Redesigning a minibinder for RimI

The target is the ribosomal protein S18 acetylase RimI from Actinomycetes.

Target sequence: MAVEIERAKPADAGEVLTLQRAAFLSEAQRYDNPHLPMLTETLDEIAAVIAGPNTVLVARTPQRRLVAMGRGRIDDHQTCHIARLGVAPDLRGQGLGWRMLAAVEEAHPTARRFELFTGAKSYDNIRLYERNGYTIFDRHELQRGPGLVYLAKPAVR

Starting binder sequence: MSLAERFYEAFREAAERGERTPSEVKRRLFDRVDDPEDRRLLKRVMKQFMREEGGAYINSMMN

The predicted pose of the binder on its target:
């Protein structure tokens, strides 16, 4: 599928909000939790992230539809934390998730390690990450709700 | 405060600030802790913190 991956601009905030809510609804249903951060983040909060130091990437079709997103934040240990990796529900299964993950990694050439977390029952996400060189390195039970898994990948030279 | 209590408070303070993930907090504490038994304690304290307060911590993250 042809898409252009680029940094989000301030004008993209509304489309990012809309995509984010659509892309993560299935996680909310899986975990019976409408209060996941990706569903409660506000327009102003998303605009602040786009304007801030973190990397926000979007994928657009030739018709300019925003269809995928991802975020990266590099810390003071040269670990890039990847978050909000989402694909439009009608376009899942076409490799956009893999391409967004790769794009966020490539946007952080100084990272020595990439890290992310997902729900322990998000098996398709975990499979995607493991196929892309990520390995589970920690698991946490929560008093309420599903557990979490943390995955990491060393950067290649 | 005991070492366990200091570890727990480090996670709680980070959760209140919303600037670092629990994994980041553990790594930073590991950098300061050399004793293998203290490192095992840190891992146990993190698991306890995540069980008790991890849901709220994750909900407060502003990535």

Every structure and effect described here is a computer prediction, and nothing was measured in the lab.

Problem: What do N59K and M62A do to the starting binder?

Solution: The pair is predicted to be neutral, so the starting design remains the parent sequence. Position 59, in binder helix 3, only grazes target H35 and P37 with either side chain. In the binder's tail, alanine gives up methionine's packing against target E45, apparently at little cost.

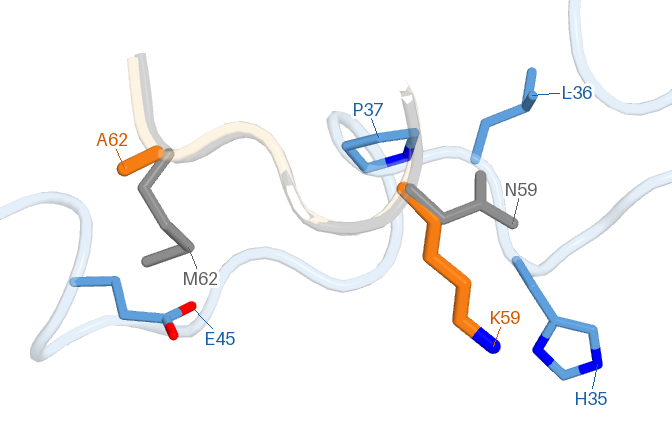
N59K and M62A near target H35, L36, P37 and E45, with old side chains in gray, new ones in orange and target residues in blue. Throughout, dashed lines are the polar contacts of just the one model drawn; the text follows the consensus of the predictions, so the two can differ.

Problem: How does the binder fare with R51N and E52G in helix 3?

Solution: Predicted affinity falls, and the variant cannot be placed reliably on the target. Binder R51 originally forms backbone hydrogen bonds with target E141 and Q143, while E52 just brushes Q143. Asparagine has the same backbone groups, so the cause may be indirect, such as glycine loosening the helix.

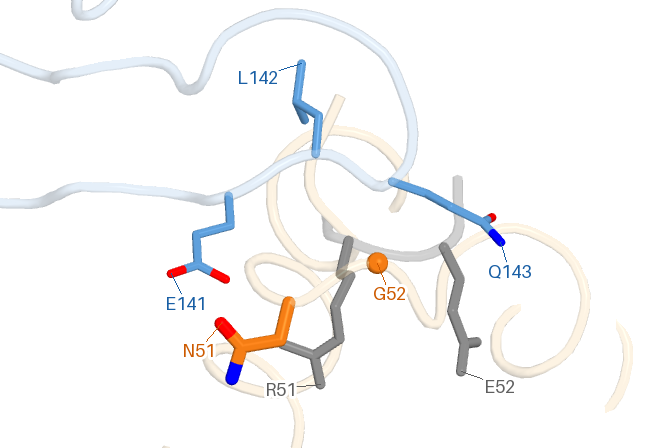
R51N and E52G, laid onto the earlier pose, near target E141, L142 and Q143.

Problem: What follows from combining P22E, E24R and N63S?

Solution: Together they are predicted to impair binding severely, leaving no dependable pose. Binder P22 and N63 make only glancing contacts, but E24, in helix 2, packs against target H81 and forms a salt bridge with R73. Arginine there could turn attraction into repulsion, although the other substitutions may share the blame.

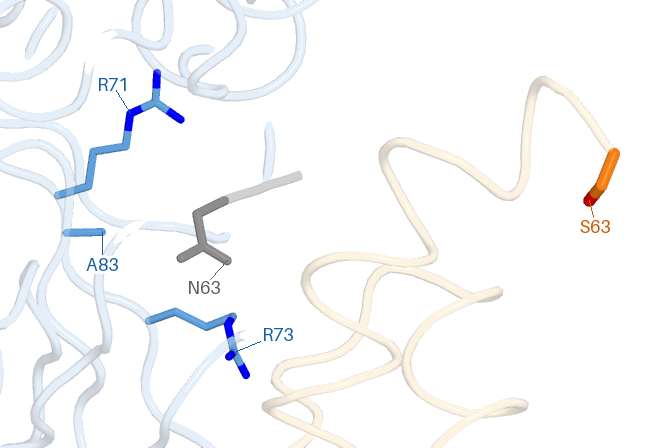
N63S, laid onto the earlier pose, near target R71, R73 and A83.

Problem: What happens when the tail takes M61F and N63I?

Solution: Predicted affinity hardly moves, and the parent sequence stays. The pose shifts: binder I63 packs against target L85, G97, N125 and L128, where asparagine made little contact, and position 61 trades a light touch on target P37 for one on F117. The added packing brings no net gain.

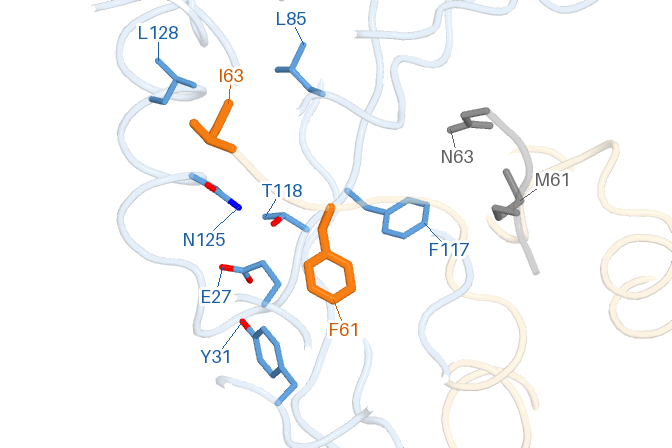
M61F and N63I, with the old binder laid onto the new pose, near target Y31, L85, F117, N125 and L128.

Problem: What is the effect of R28E with M46F?

Solution: This step is predicted to be strongly deleterious, and no convincing pose emerges. Binder R28, in helix 2, forms a salt bridge with target D76, which glutamate might repel. Binder M46, in helix 3, rests on target H140, where a rigid ring may fit less easily. Either could be responsible.

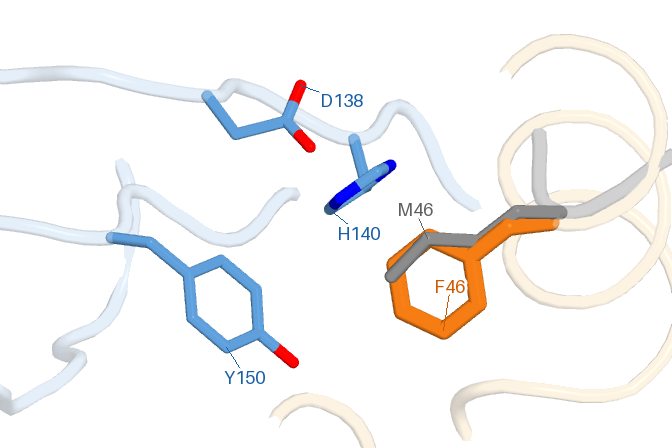
M46F near target D138, H140 and Y150.

Problem: How do M50T and I58M affect the complex?

Solution: They are predicted to destabilize it, and its geometry becomes uncertain. Both alter nonpolar contacts from binder helix 3: M50 lies against target H140, and I58 against F117 and L148. Threonine is shorter and more polar than methionine, while methionine lacks isoleucine's branching, so either fit could suffer.

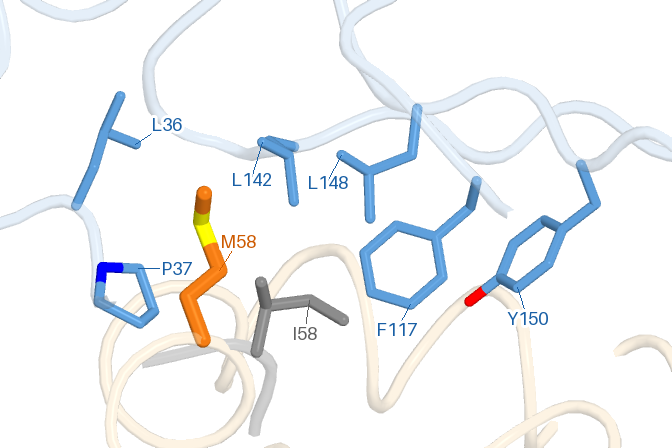
I58M near target L36, P37, F117, L142, L148 and Y150.

Problem: What comes of P22M, R28I and M50Y together?

Solution: Predicted affinity falls sharply, with no trustworthy pose. The binder loses the proline that starts helix 2 and the arginine that pairs with target D76, while a bulky ring replaces the methionine against target H140. Their effects cannot be separated here.

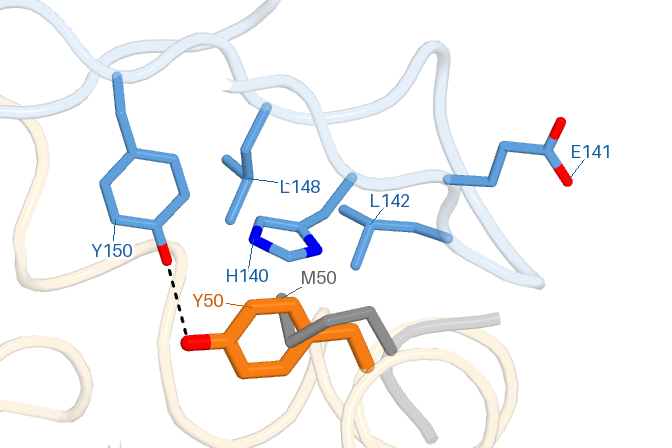
M50Y near target H140, E141, L142, L148 and Y150.

Problem: What does I58A do alone?

Solution: It is predicted to weaken binding, and the binder's position becomes unclear. Alanine's methyl group probably cannot reach target F117 and L148 as isoleucine does, suggesting that this patch needs a larger hydrophobic side chain.

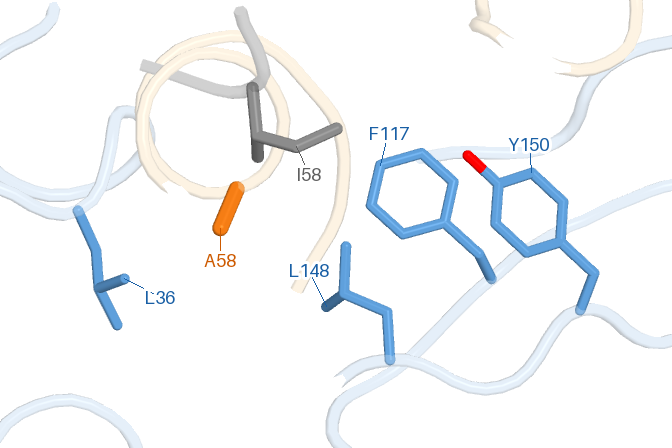
I58A near target L36, F117, L148 and Y150.

Problem: Where do S23H and M62A take the design?

Solution: They are predicted to strengthen binding and enter the parent sequence. In binder helix 2, S23 hydrogen-bonds to target E115 and packs on Y150. Histidine keeps Y150, adds packing against F137 and D138, and hydrogen-bonds to D138, a plausible fit for a polar ring. Binder A62 leaves target E45 to pack against L116 and form backbone hydrogen bonds with L85 and F117. Binder T21 gains contact with target H81, while the salt bridges from binder K26 to target D138 and binder R27 to target D75 disappear. Neither substitution is isolated.

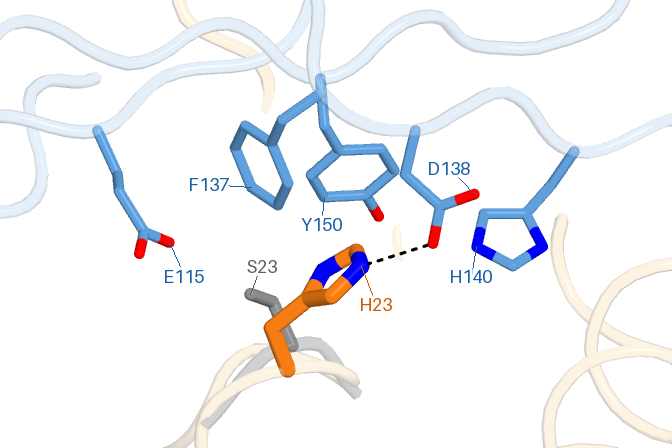
S23H near target E115, F137, D138, H140 and Y150.

Problem: How does this parent sequence respond to P22R?

Solution: The substitution is predicted to destabilize the complex greatly, and no reliable pose remains. Binder P22 now packs against target Y150. Every replacement tried here accompanies a large predicted loss, suggesting that proline's compact ring, or its shaping of the start of helix 2, matters.

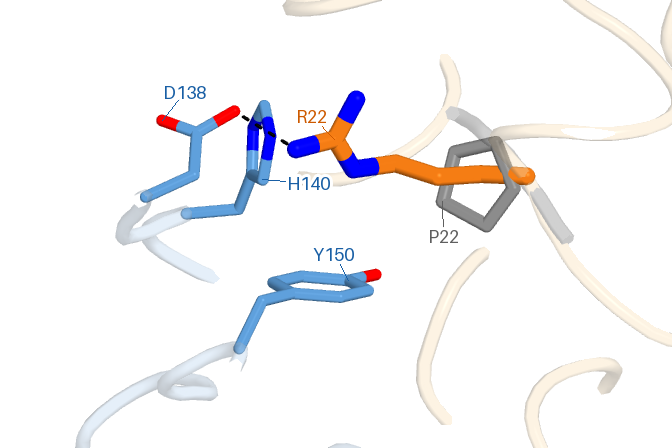
P22R near target D138, H140 and Y150.

Problem: What results from I58L and N63G?

Solution: Predicted affinity rises, and both are carried forward. Binder position 58 keeps target L148 but exchanges Y31, L36 and M38 for P37 and P146. Binder G63 loses asparagine's hydrogen bond to the target L85 backbone and retains its own backbone bond to T118. Binder N59 gains a hydrogen bond to target R84, and M61 packs against target M38. A reshaped hydrophobe and a smaller terminus may together seat the tail better.

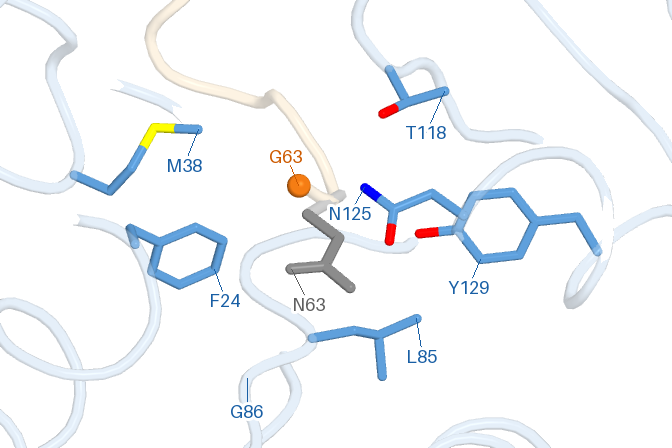
N63G near target F24, M38, L85, T118, N125 and Y129.

Problem: What do M50I and N59G change?

Solution: They are predicted to weaken binding greatly. Binder I50 still meets target H140, but binder M46 no longer does. Glycine at 59 loses packing on target P37 and hydrogen bonding with R84. Binder T21 also leaves target H81, and binder K47 loses its bond to the target R139 backbone. Either substitution could drive this widespread loosening.

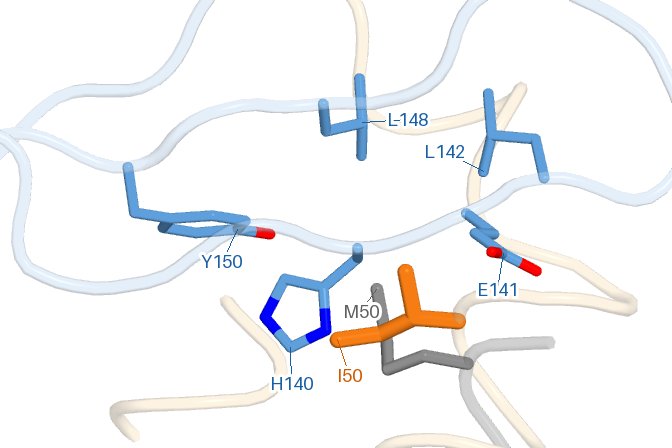
M50I near target H140, E141, L142, L148 and Y150.

Problem: How does the binder handle H23W, R51K and E52D?

Solution: The combination is predicted to be highly deleterious. Binder W23 keeps histidine's target partners, K51 keeps the backbone bond to target Q143, and D52 still only skims Q143. Binder K47 loses its contacts with target D138, R139 and H140, but the substituted positions offer no clear explanation.

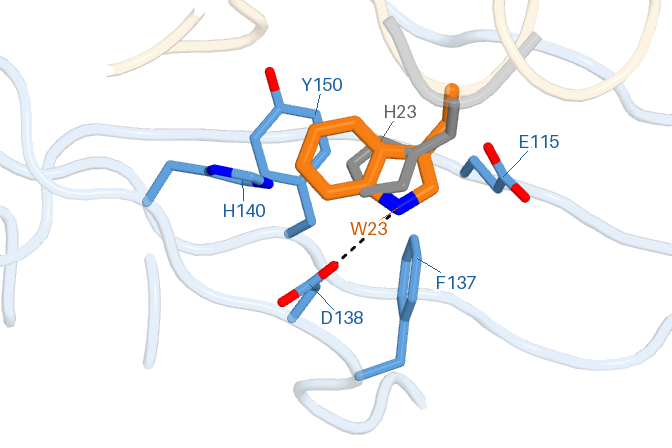
H23W near target E115, F137, D138, H140 and Y150.

Problem: What is the effect of H23N by itself?

Solution: Predicted affinity falls steeply. Asparagine still packs against target F137 and Y150 but loses both packing and hydrogen bonding with D138. Binder K26 regains its salt bridge to D138, evidently without compensating. Histidine's combination of ring shape and polarity seems to suit this site.

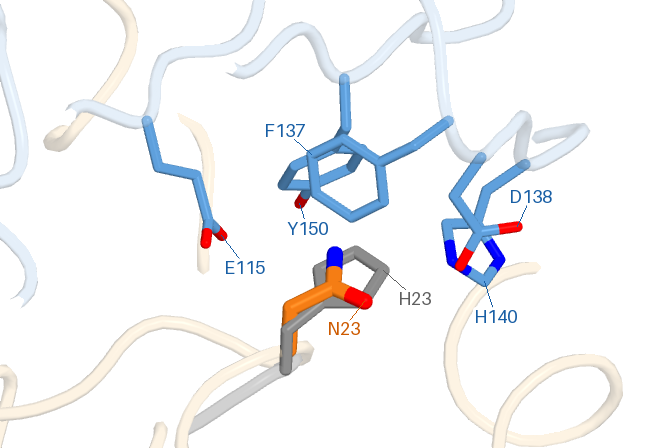
H23N near target E115, F137, D138, H140 and Y150.

Problem: What does M61E do in the tail?

Solution: It is predicted to impair binding heavily. Binder M61 packs against target M38, F117 and T118, with backbone hydrogen bonding to R84. Glutamate lies against A83, R84 and L85 instead, and binder S60 loses target F117. A charge is probably ill-suited to methionine's largely nonpolar niche.

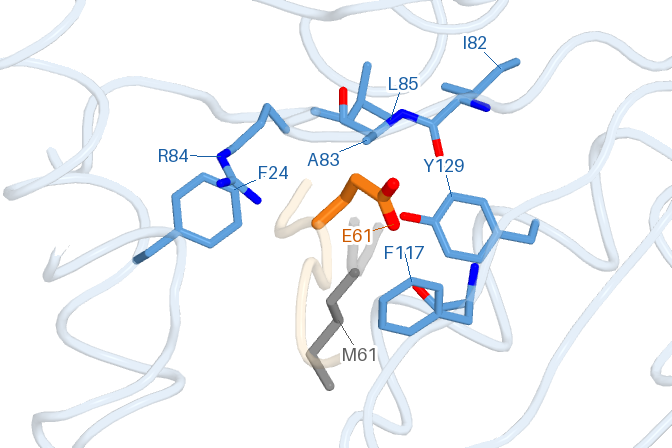
M61E, with the old binder laid onto the new pose, near target A83, R84, L85 and F117.

Problem: How does S60L, at the end of helix 3, affect the design?

Solution: It is predicted to be beneficial and joins the parent sequence. Both side chains pack against target F117, but leucine offers that ring more nonpolar surface, a likely source of the gain. Binder K47 loses its contacts with target D138, R139 and H140, so these appear dispensable here.

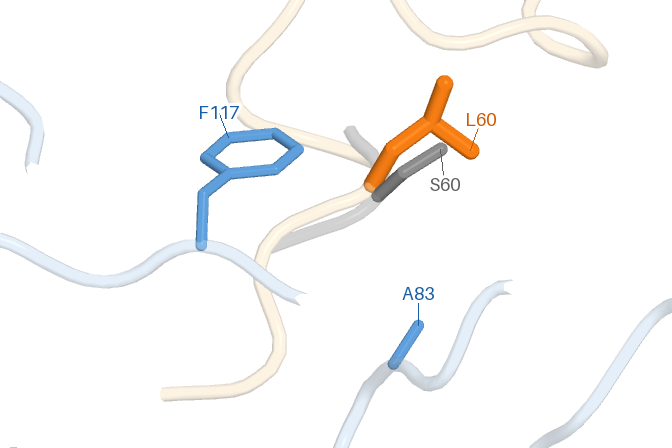
S60L near target A83 and F117.

Problem: What happens with Y57V in helix 3?

Solution: Valine is predicted to weaken binding. Either side chain makes only light contact with target F117, and valine also grazes Y150. Binder H23 gains target H140, while binder T21 loses target H81. The direct contacts explain little; tyrosine may help support the binder's own shape.

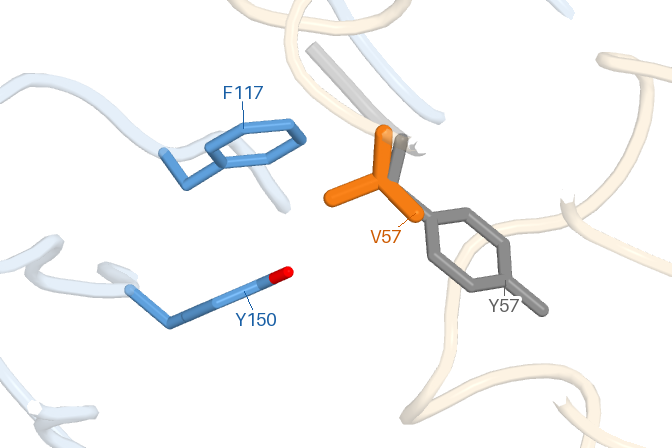
Y57V near target F117 and Y150.

Problem: What comes of pairing M50I with G55E?

Solution: The pair is predicted to destabilize the complex substantially. Binder G55 scarcely meets target L142, whereas glutamate packs against R144 and forms a salt bridge with it. Binder I50 retains target H140, but binder T21 again loses target H81, as in the earlier step containing M50I.

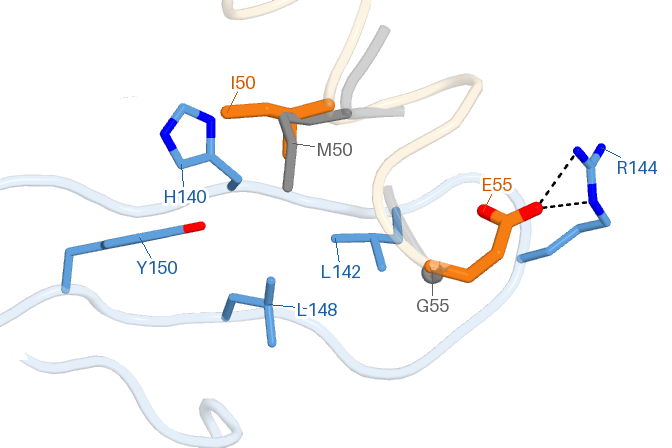
M50I and G55E near target H140, L142, R144, L148 and Y150.

Problem: What do R28N, G55E and N59G do together?

Solution: They are predicted to improve binding and are kept. Binder E55 forms a salt bridge with target R144, while N28 gives up arginine's bridge to target D76. Binder G59 loses target P37 but retains a backbone hydrogen bond to R84. Binder L58 moves from target P37 to Y31 and L36, and M61 also gains Y31. No single substitution can take the credit. Since G55E and N59G each accompanied M50I in a large predicted loss, M50I is the likely culprit there, though it was never tried alone.

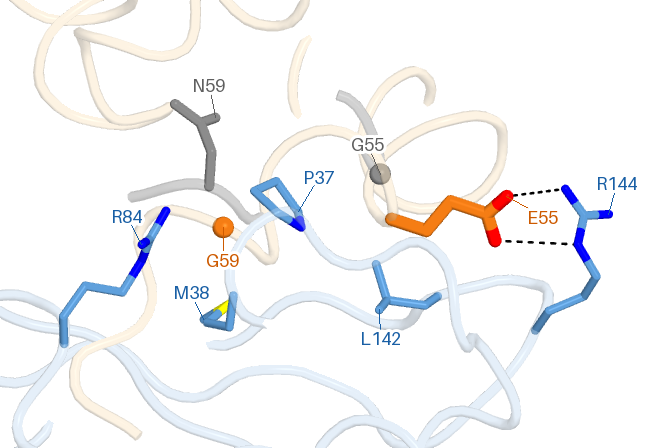
N59G and G55E near target P37, M38, R84, L142 and R144.

This design is the best overall, with a confidently modelled interface and much stronger predicted binding than the start. It carries S23H, R28N, G55E, I58L, N59G, S60L, M62A and N63G.

Final binder sequence: MSLAERFYEAFREAAERGERTPHEVKRNLFDRVDDPEDRRLLKRVMKQFMREEGEAYLGLMAG

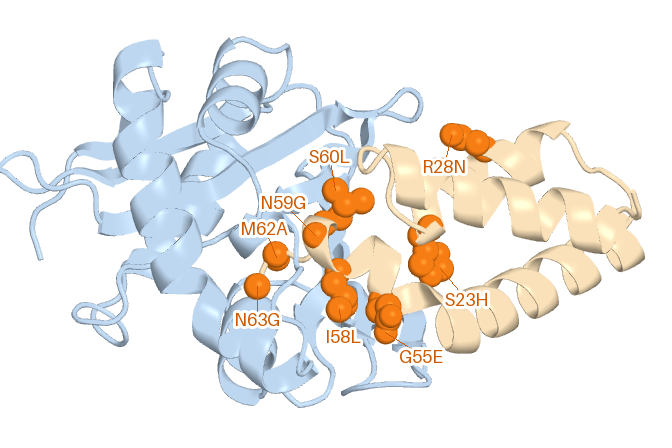
The final complex, with the target in pale blue, the binder in pale orange and side chains that differ from the start as orange spheres.

Around binder helix 2, the predictions favor proline at 22 and histidine at 23, against target F137, D138 and Y150. Binder T21 packs on target H81 and F117, while binder E24 and R27 supply complementary charges to target R73 and E115.

In helix 3, they favor keeping methionines at 46 and 50 against target H140, tyrosine at 57, and the backbone bonds from 51 to target E141 and Q143. Glutamate at 55 can pair with target R144. Binder positions 58, 60 and 61 suit sizeable hydrophobic side chains, which together cover target Y31, L36, M38, F117 and L148. Small residues at 59, 62 and 63 accompany backbone hydrogen bonds to target R84, L85, F117 and N125.

The clearest things to avoid, by these predictions, are arginine at 22, asparagine at 23, valine at 57, alanine at 58 and glutamate at 61. Replacing M50 also looks unfavorable, though that evidence comes only from combined substitutions.